# Side-chain replacements in a minibinder against a T9SS type A sorting domain

The starting design was a 76-residue helical minibinder, and its target was a T9SS type A sorting domain-containing protein from Flavobacteriaceae.

Target sequence: MKILYLTAFLLVSLWSYGQEKPTAETGPSQEIPNFKLYPNPAYSDVVYITSDYNDTKIITVYDVLGEVVLRDRISTNSLNISRLVPGVYVLQVKERHKSMTRKLVVK

Starting design: MKKEEYYYYYNQYLKKYLKYALLLRRKGKDLAKYKEKMQEFLDYLDDDEYDNHDEEEIEKKPEEFFKEMDEFLKEA

A model of the two together, with the target as the first chain:
Amino acid sequence: MKILYLTAFLLVSLWSYGQEKPTAETGPSQEIPNFKLYPNPAYSDVVYITSDYNDTKIITVYDVLGEVVLRDRISTNSLNISRLVPGVYVLQVKERHKSMTRKLVVK
Amino acid sequence: MKKEEYYYYYNQYLKKYLKYALLLRRKGKDLAKYKEKMQEFLDYLDDDEYDNHDEEEIEKKPEEFFKEMDEFLKEA
């Protein structure tokens, strides 16, 4: 049984952007450099999103079921999350043709 | 497993999770049926707990989850 799970894991890894993981890549699919999201868990109405670019970011927050519950465009490092009820969310950030995906926990 | 390697897998699994969630929604599936399993998977993905995941655990749970998601997509 363990061998079957290992094989499926490898197949999953191969299908993520053509399977490469620890190779230095410099393309539009690269992750945002020095990306930080804090605090996480979030206990207040604001979280901070920073990067080496510190440029305008497009924020999309999805609930567990993939429903968009917040979209915002920020030119500062602060994101207002006051409309999010406590729960677990998936946060996607786009900055300068790069992207980052994080789990956001709101308490 | 190294911290950087874990974060690479964490990000890939989270992106894949979102792809499945959006696909299930596009196909009009009753997402309430999947919610508990989807929540359990998100709770499993912890970006601060590298040392608590051995190689066998980090492979097995995502494999099981995505296999179930594939089955849900194939249901009429």

The binder laid two helices across the target's strands and loops. On helix 1, Leu14, Tyr17 and Leu18 gathered around target Val90, while Tyr10 and Asn11 made hydrogen bonds near target Arg102 and Lys103. Helix 2 covered the target loop containing Val64 and Leu65, and the backbone of binder Leu42 and Leu45 hydrogen-bonded to target Lys103.

All structures and binding effects described here are model predictions, not experimental findings. Each candidate was made from the best design so far and compared with it.

## L22Y

In comparison to the starting design, the binder carrying L22Y showed essentially no change in predicted affinity. Leu22, on helix 1, had rested against target Tyr62. The larger tyrosine found no lasting partner and the pose shifted, which suggests that this contact was dispensable. Leucine was retained.

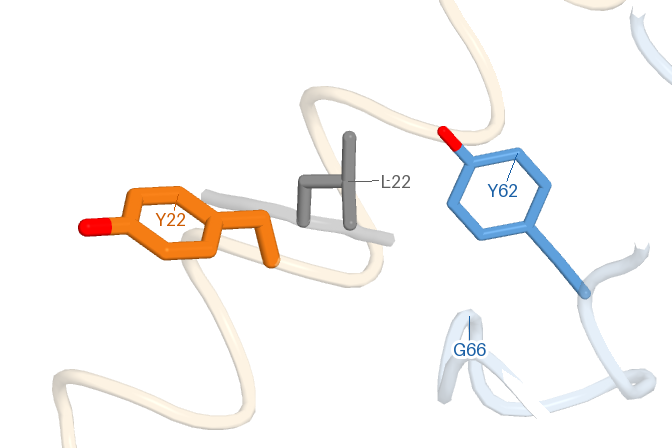
L22Y near target Tyr62 and Gly66, with the old side chain gray, the new one orange and target residues blue. These views use one predicted model apiece and draw its polar contacts as dashes; a bond that most other predictions lack is treated as absent in the text.

## Y10E

With Y10E in place, the target was predicted to be engaged better. Tyr10, on helix 1, had hydrogen-bonded to the backbone of target Lys103, whereas glutamate only grazed Arg102 and Lys103. A negative charge may have suited these basic neighbors even without close pairing.

The pose also shifted. Binder Tyr7 gained contact with target Arg102 and binder Asn11 with Met100, while binder Leu22 and Arg25 left target Tyr62 and Gly66, respectively. Y10E was carried forward.

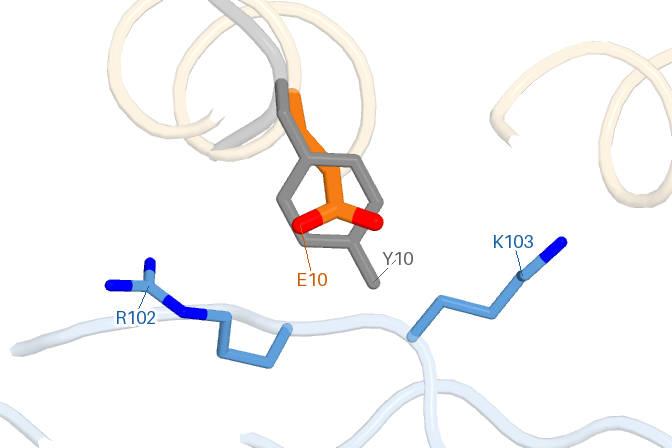
Y10E beside target Arg102 and Lys103, with the old binder laid onto the new pose.

## Y7F and D47E

When Y7F and D47E were introduced, the modeled complex was tighter. Phenylalanine lay against target Arg102 as tyrosine had. In the loop after helix 2, Asp47 had only brushed target Asn40, but Glu47 formed a hydrogen bond with it. Glutamate's extra methylene plausibly supplied the reach, although the pair did not separate the two effects. Both replacements were kept.

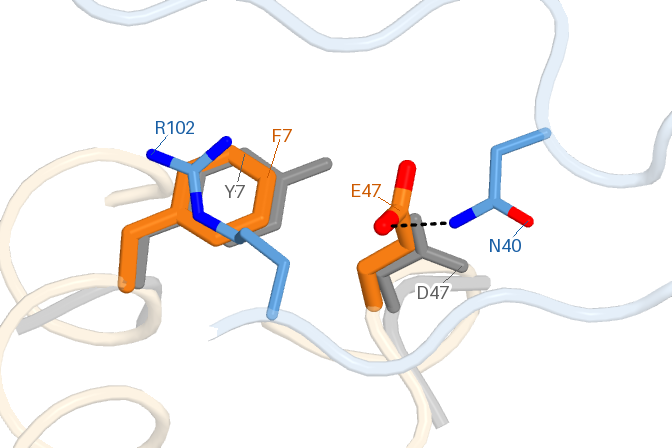
D47E and Y7F with target Asn40 and Arg102.

## Q39L

The modeled complex suggested that Q39L did not appreciably change binding. Gln39, on helix 2, touched target Val64, and leucine reached Val88 as well. A nonpolar side chain was chemically reasonable beside two valines, but the added contact brought no evident benefit, so glutamine stayed.

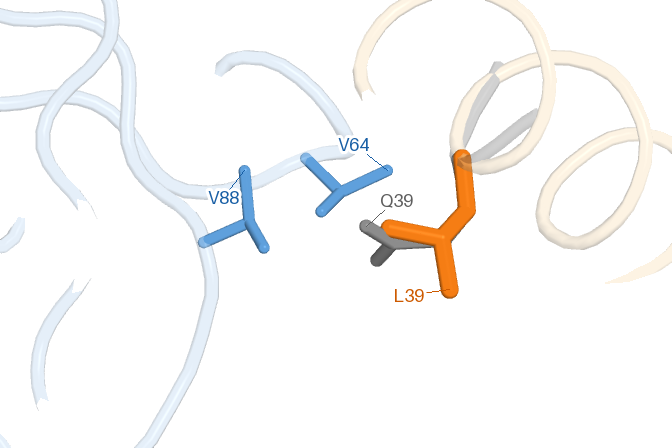
Q39L beside target Val64 and Val88, with the old binder laid onto the new pose.

## R25Q, L31A, Q39H and L45R

Together, R25Q, L31A, Q39H and L45R rendered the binder far less sticky toward the target in the prediction. Gln25 exchanged arginine's contact with target Glu67 for a hydrogen bond to the Leu65 backbone. The small Ala31 hardly reached target Leu65, which leucine had covered, while His39 remained against Val64.

In the binder loop, Arg45 lost the backbone hydrogen bond to target Lys103, and Glu47 lost its bond to Asn40. Thinner packing and a disturbed loop could both have contributed. The set was discarded.

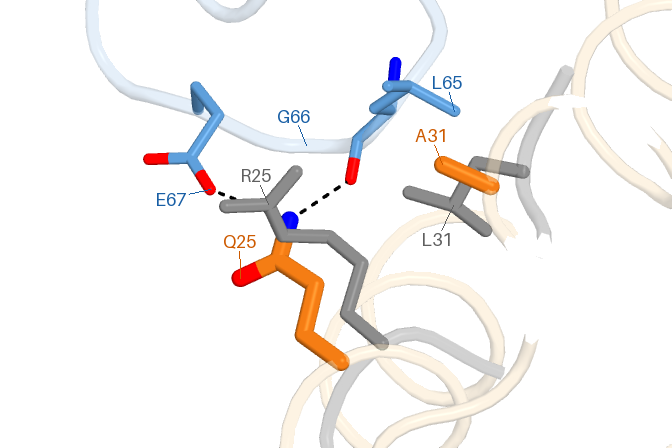
R25Q and L31A near target Leu65, Gly66 and Glu67.

## L14M, Q39Y, D46E and E47L

Against the best design so far, the binder carrying L14M, Q39Y, D46E and E47L showed a large loss of predicted affinity. Met14 kept leucine's target partners, Val90 and Thr101 through Lys103. Tyr39 stayed on target Val64, and Glu46 remained at the fringe of Lys103. Leu47 touched target Asn40 but could not hydrogen-bond through its side chain.

Binder Leu42 also came away from target Val90. New helix 1 contacts with target Thr101, Tyr62 and Gly66 apparently did not compensate. No single replacement could be blamed, and none was kept.

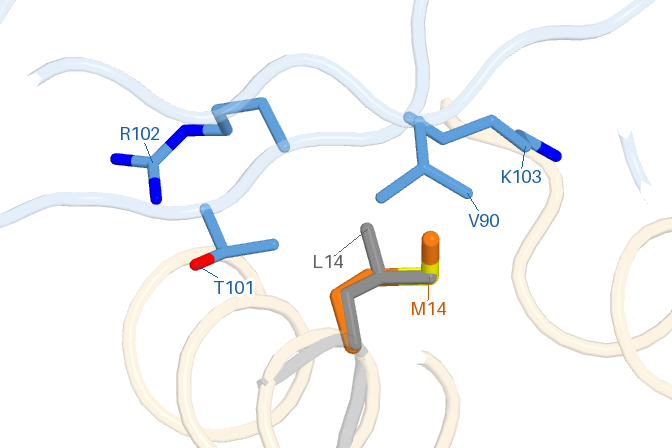
L14M among target Val90, Thr101, Arg102 and Lys103, with the old binder laid onto the new pose.

## Q39R and E47R

With Q39R and E47R in place, the target was predicted to be engaged worse. Arg39 reached both target Val64 and Val88, as leucine had earlier. Arg47 reversed the charge at its position and gave up the hydrogen bond to target Asn40, merely skimming it and Leu37. That lost bond was a plausible cause, though Arg39 could have contributed. The pair was dropped.

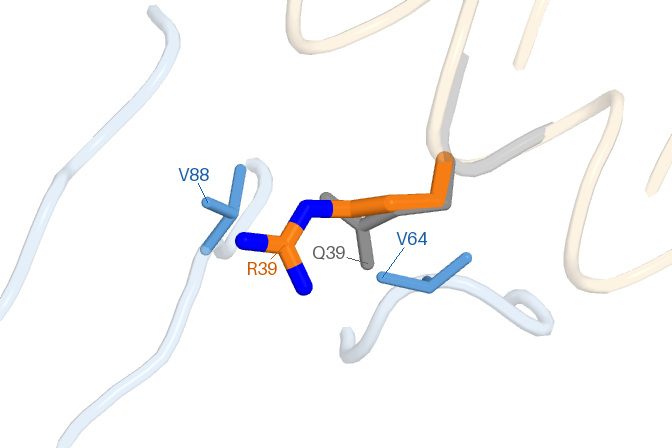
Q39R beside target Val64 and Val88, with the old binder laid onto the new pose.

## E47L

When E47L was introduced alone, the modeled complex was weaker. Glutamate's hydrogen bond to target Asn40 disappeared, and leucine made no consistent contact in its place. This isolated a cost at position 47 and supported the inference that the site favored a hydrogen-bond acceptor with enough reach. Glu47 stayed.

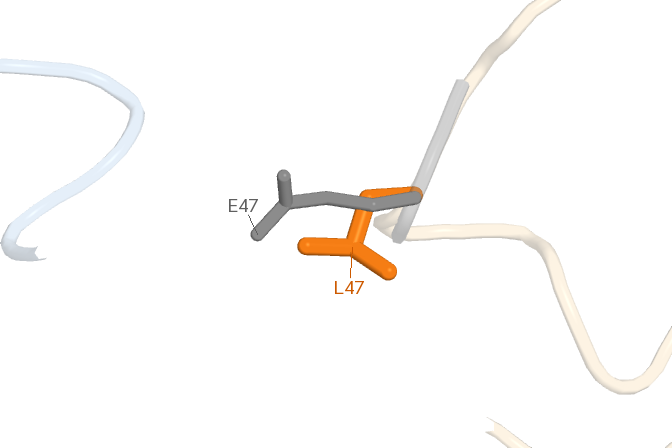
E47L with the old binder laid onto the new pose and no target residue close enough to be drawn.

## L22F, A32E, K35R and M38L

The modeled complex suggested that L22F, A32E, K35R and M38L tightened binding. Position 22 stayed off the target before and after. On helix 2, Glu32 came just within reach of target Leu65, and Arg35 lay against it as lysine had. Leu38 kept methionine's contact with target Leu65 but lost Val64.

These small changes did not explain the gain, although a better-supported helix 2 was one possibility. All four were carried forward, with no individual credit.

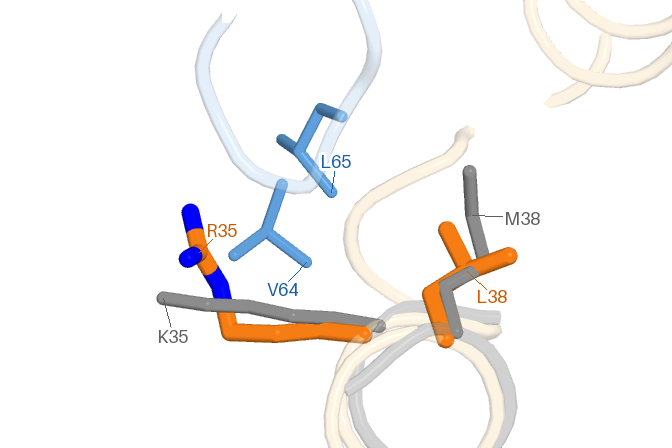
M38L and K35R beside target Val64 and Leu65.

## Y6F

In the prediction, Y6F rendered the binder no more or less sticky. Neither aromatic residue at this helix 1 position held a contact with the target, so the hydroxyl probably had little to do there. Binder Glu10 settled against target Arg102 without apparent benefit. Tyr6 was retained.

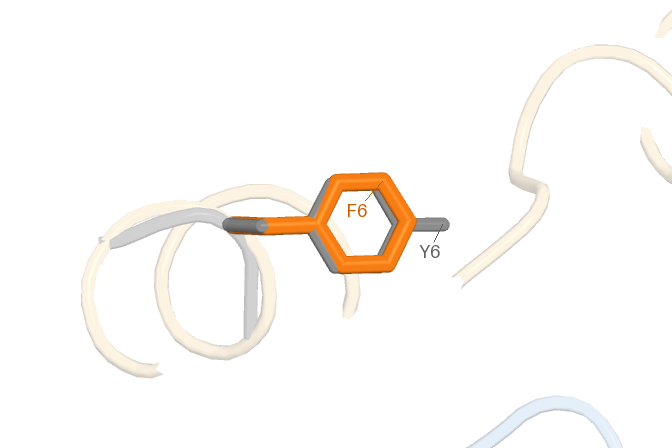
Y6F with the old binder laid onto the new pose and no target residue near enough to show.

## Y17M and R25T

Compared with the best design so far, the binder carrying Y17M and R25T showed a loss of predicted affinity. Tyr17 had hydrogen-bonded to the target's Val64 backbone and leaned on Val90. Methionine, lacking the ring and hydroxyl, only grazed Val90. Arg25 by now made a salt bridge with target Glu67 and a hydrogen bond to the Leu65 backbone, and the short, neutral threonine made neither.

The pose shifted and binder Leu42 left target Val90, while binder Lys15 and Arg35 picked up Thr101 and Val64. Both replacements removed polar links to one target loop, so either could have mattered. Neither was kept.

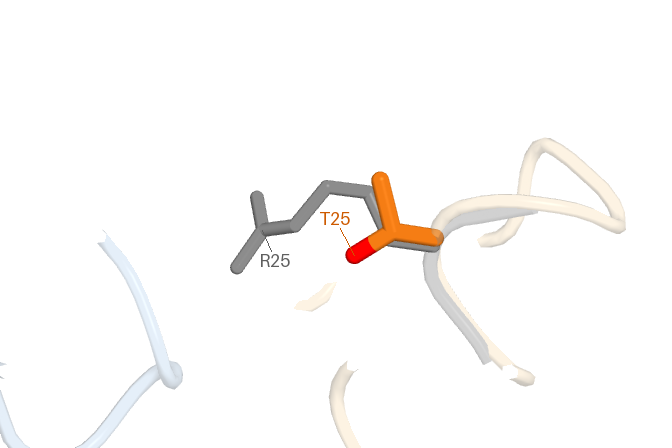
R25T with the old binder laid onto the new pose and no target residue within drawing range.

## Q12K and D70E

With Q12K and D70E in place, the target was predicted to be engaged about as well as before. Gln12 had lightly touched target Glu31, and lysine formed no lasting pair with it despite the opposite charge. Position 70, on helix 3, stayed away from the target. Binder Arg25 gained contact with target Gly66, but the best design so far stood.

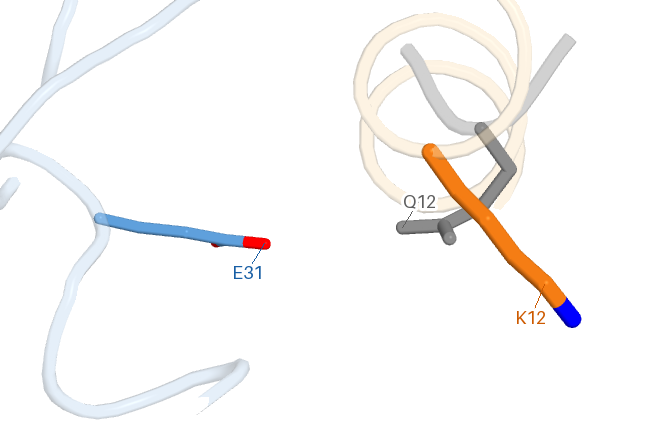
Q12K near target Glu31.

## Y8G

When Y8G was introduced, the modeled complex was about as tight as before. Tyr8, on helix 1, had only skirted target Glu31, and glycine sat loosely near Ala24 and Glu31, so the ring seemed to contribute little. Binder Lys15 gained a hydrogen bond to target Ser99, while binder Glu10 lost the one it had by then formed with the Lys103 backbone. Y8G was not adopted.

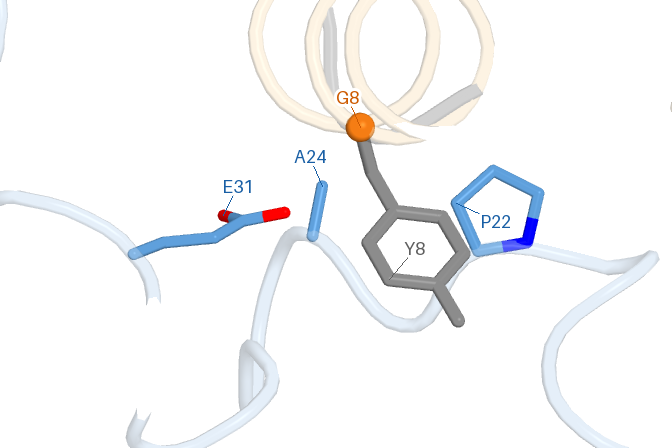
Y8G near target Pro22, Ala24 and Glu31.

## D51E and F72L

The modeled complex suggested that D51E and F72L left binding essentially unchanged. Position 51 lay in a binder loop and position 72 on helix 3. Neither engaged the target before or after, which probably explained the tolerance. The original residues stayed.

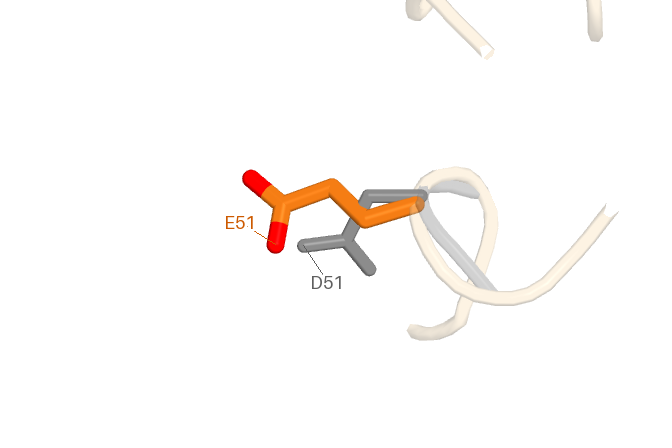
D51E with the old binder laid onto the new pose and no target residue close enough to appear.

## F7Y and E75A

F7Y and E75A together rendered the binder no more or less sticky in the prediction. Tyr7 lay against target Arg102 just as phenylalanine did, and position 75 remained off the interface. Binder Glu10 again lost its bond to the target's Lys103 backbone at no evident cost. Either ring seemed acceptable, hinting that D47E had supplied the earlier gain alongside Y7F. The pair was not adopted.

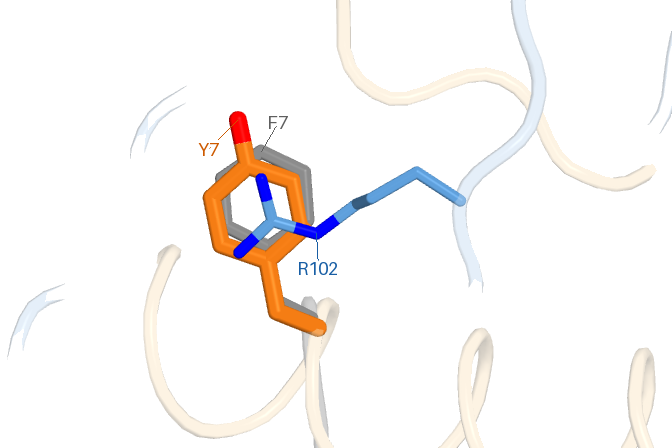
F7Y against target Arg102.

## E10P

In comparison to the best design so far, the binder carrying E10P showed a large loss of predicted affinity. Proline lost glutamate's hydrogen bond to the target's Lys103 backbone and made no other stable contact. Binder Glu47 also let go of target Asn40.

The Lys103 bond had vanished harmlessly before, so it was unlikely to be the whole explanation. Proline removed the negative charge and, lacking a backbone amide hydrogen, may have distorted helix 1. Glu10 stayed.

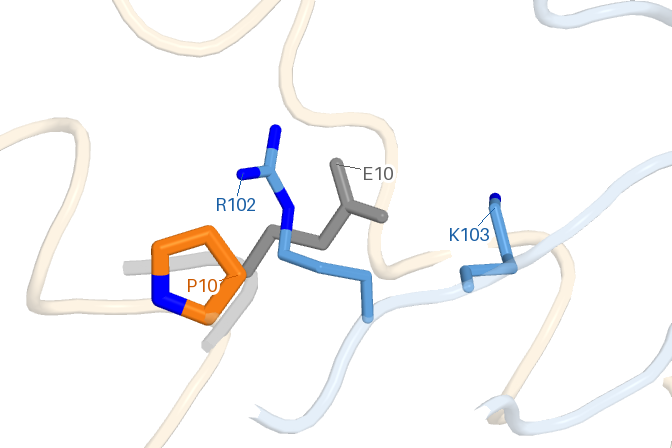
E10P near target Arg102 and Lys103.

## F7Q

With F7Q in place, the target was predicted to be engaged worse. Glutamine still touched target Arg102, but binder Glu47 lost its bond to Asn40. An aromatic face can stack against arginine's guanidinium group, and a flexible amide may have been a poorer support for the pose. Phe7 was retained.

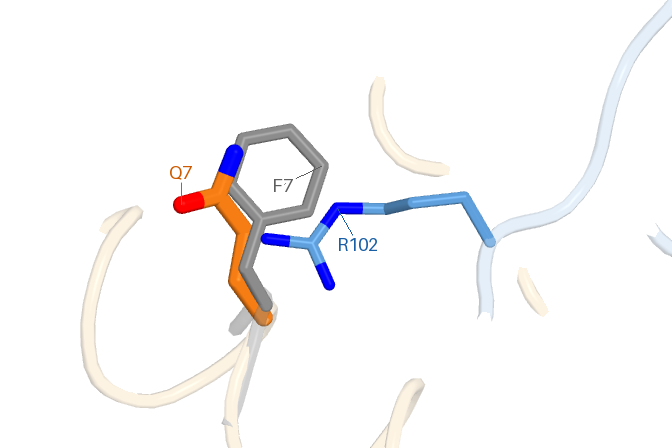
F7Q against target Arg102.

## D43M

When D43M was introduced, the modeled complex was weaker. Asp43, on helix 2, had sat at the margins of target Val88 and Lys103. Methionine made firmer contact with Val88, while binder Glu10 lost its bond to the Lys103 backbone. The contacts alone did not account for the result, but removing a negative charge near the target lysine may have outweighed the added packing. D43M was discarded.

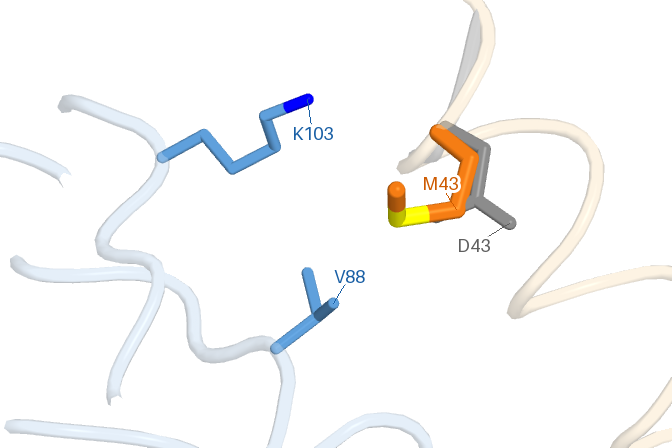
D43M near target Val88 and Lys103, with the old binder laid onto the new pose.

## F7Q and L14I

The modeled complex suggested that F7Q with L14I loosened binding greatly. Gln7 now lost target Arg102, as did Ile14, which kept Val90, Thr101 and Lys103. Binder Asn11 traded target Glu31 and Met100 for a hydrogen bond to Arg102, and binder Glu10 lost its Lys103 bond. Binder Lys15 and Phe22 gained target Thr101 and Tyr62.

The loss exceeded that from F7Q alone, suggesting that beta-branched isoleucine fitted this central position less well than leucine, at least alongside Gln7. Neither replacement was kept.

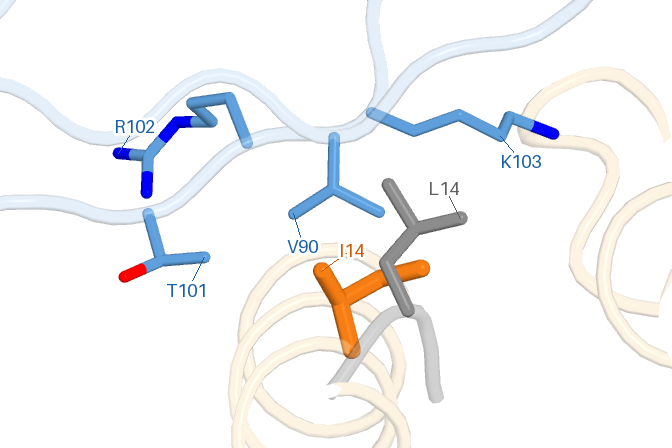
L14I among target Val90, Thr101, Arg102 and Lys103.

## The final design

The best design overall carried Y7F, Y10E, L22F, A32E, K35R, M38L and D47E. It was predicted to bind far better than the starting design, with a confidently modeled interface.

Final design: MKKEEYFYYENQYLKKYLKYAFLLRRKGKDLEKYREKLQEFLDYLDEDEYDNHDEEEIEKKPEEFFKEMDEFLKEA

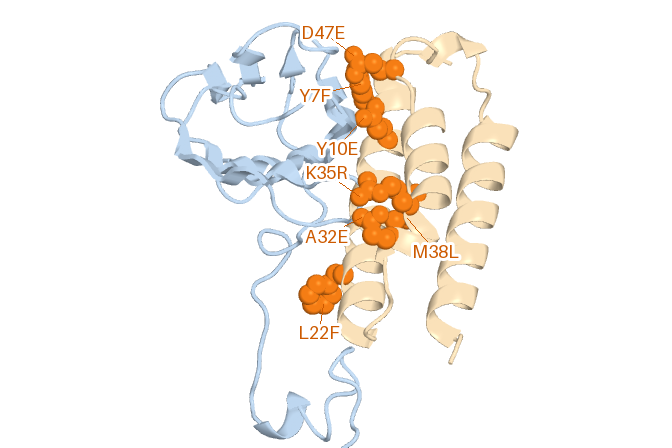
The final complex, with the target pale blue, the binder pale orange and side chains that differ from the start as orange spheres.

## What this target wants from a binder

The predictions favored a nonpolar center, with binder Leu14, Tyr17, Leu18 and Leu42 around target Val90, and binder Leu31, Arg35 and Leu38 covering target Leu65. Beside target Arg102 and Lys103, they favored an aromatic ring at binder position 7, glutamate at 10 and aspartate at 43. Glutamate at 47 was preferred for its reach to target Asn40, and every candidate that lost this bond was predicted to bind more weakly.

Binder Tyr17 and Arg25 tied down the target loop from Val64 to Glu67, although their contributions were not separated. Binder Asn11 and the backbone of Leu42 and Leu45 supplied further hydrogen bonds. Positions 6, 8, 12, 22, 51, 70, 72 and 75 tolerated the replacements tried, and position 39 accepted leucine.

The predictions argued against proline at 10, glutamine at 7 (especially with isoleucine at 14), replacing Tyr17 and Arg25 together, and trading the acids at 43 or 47 for nonpolar side chains. Extra nonpolar contact at the rim did not by itself improve predicted binding.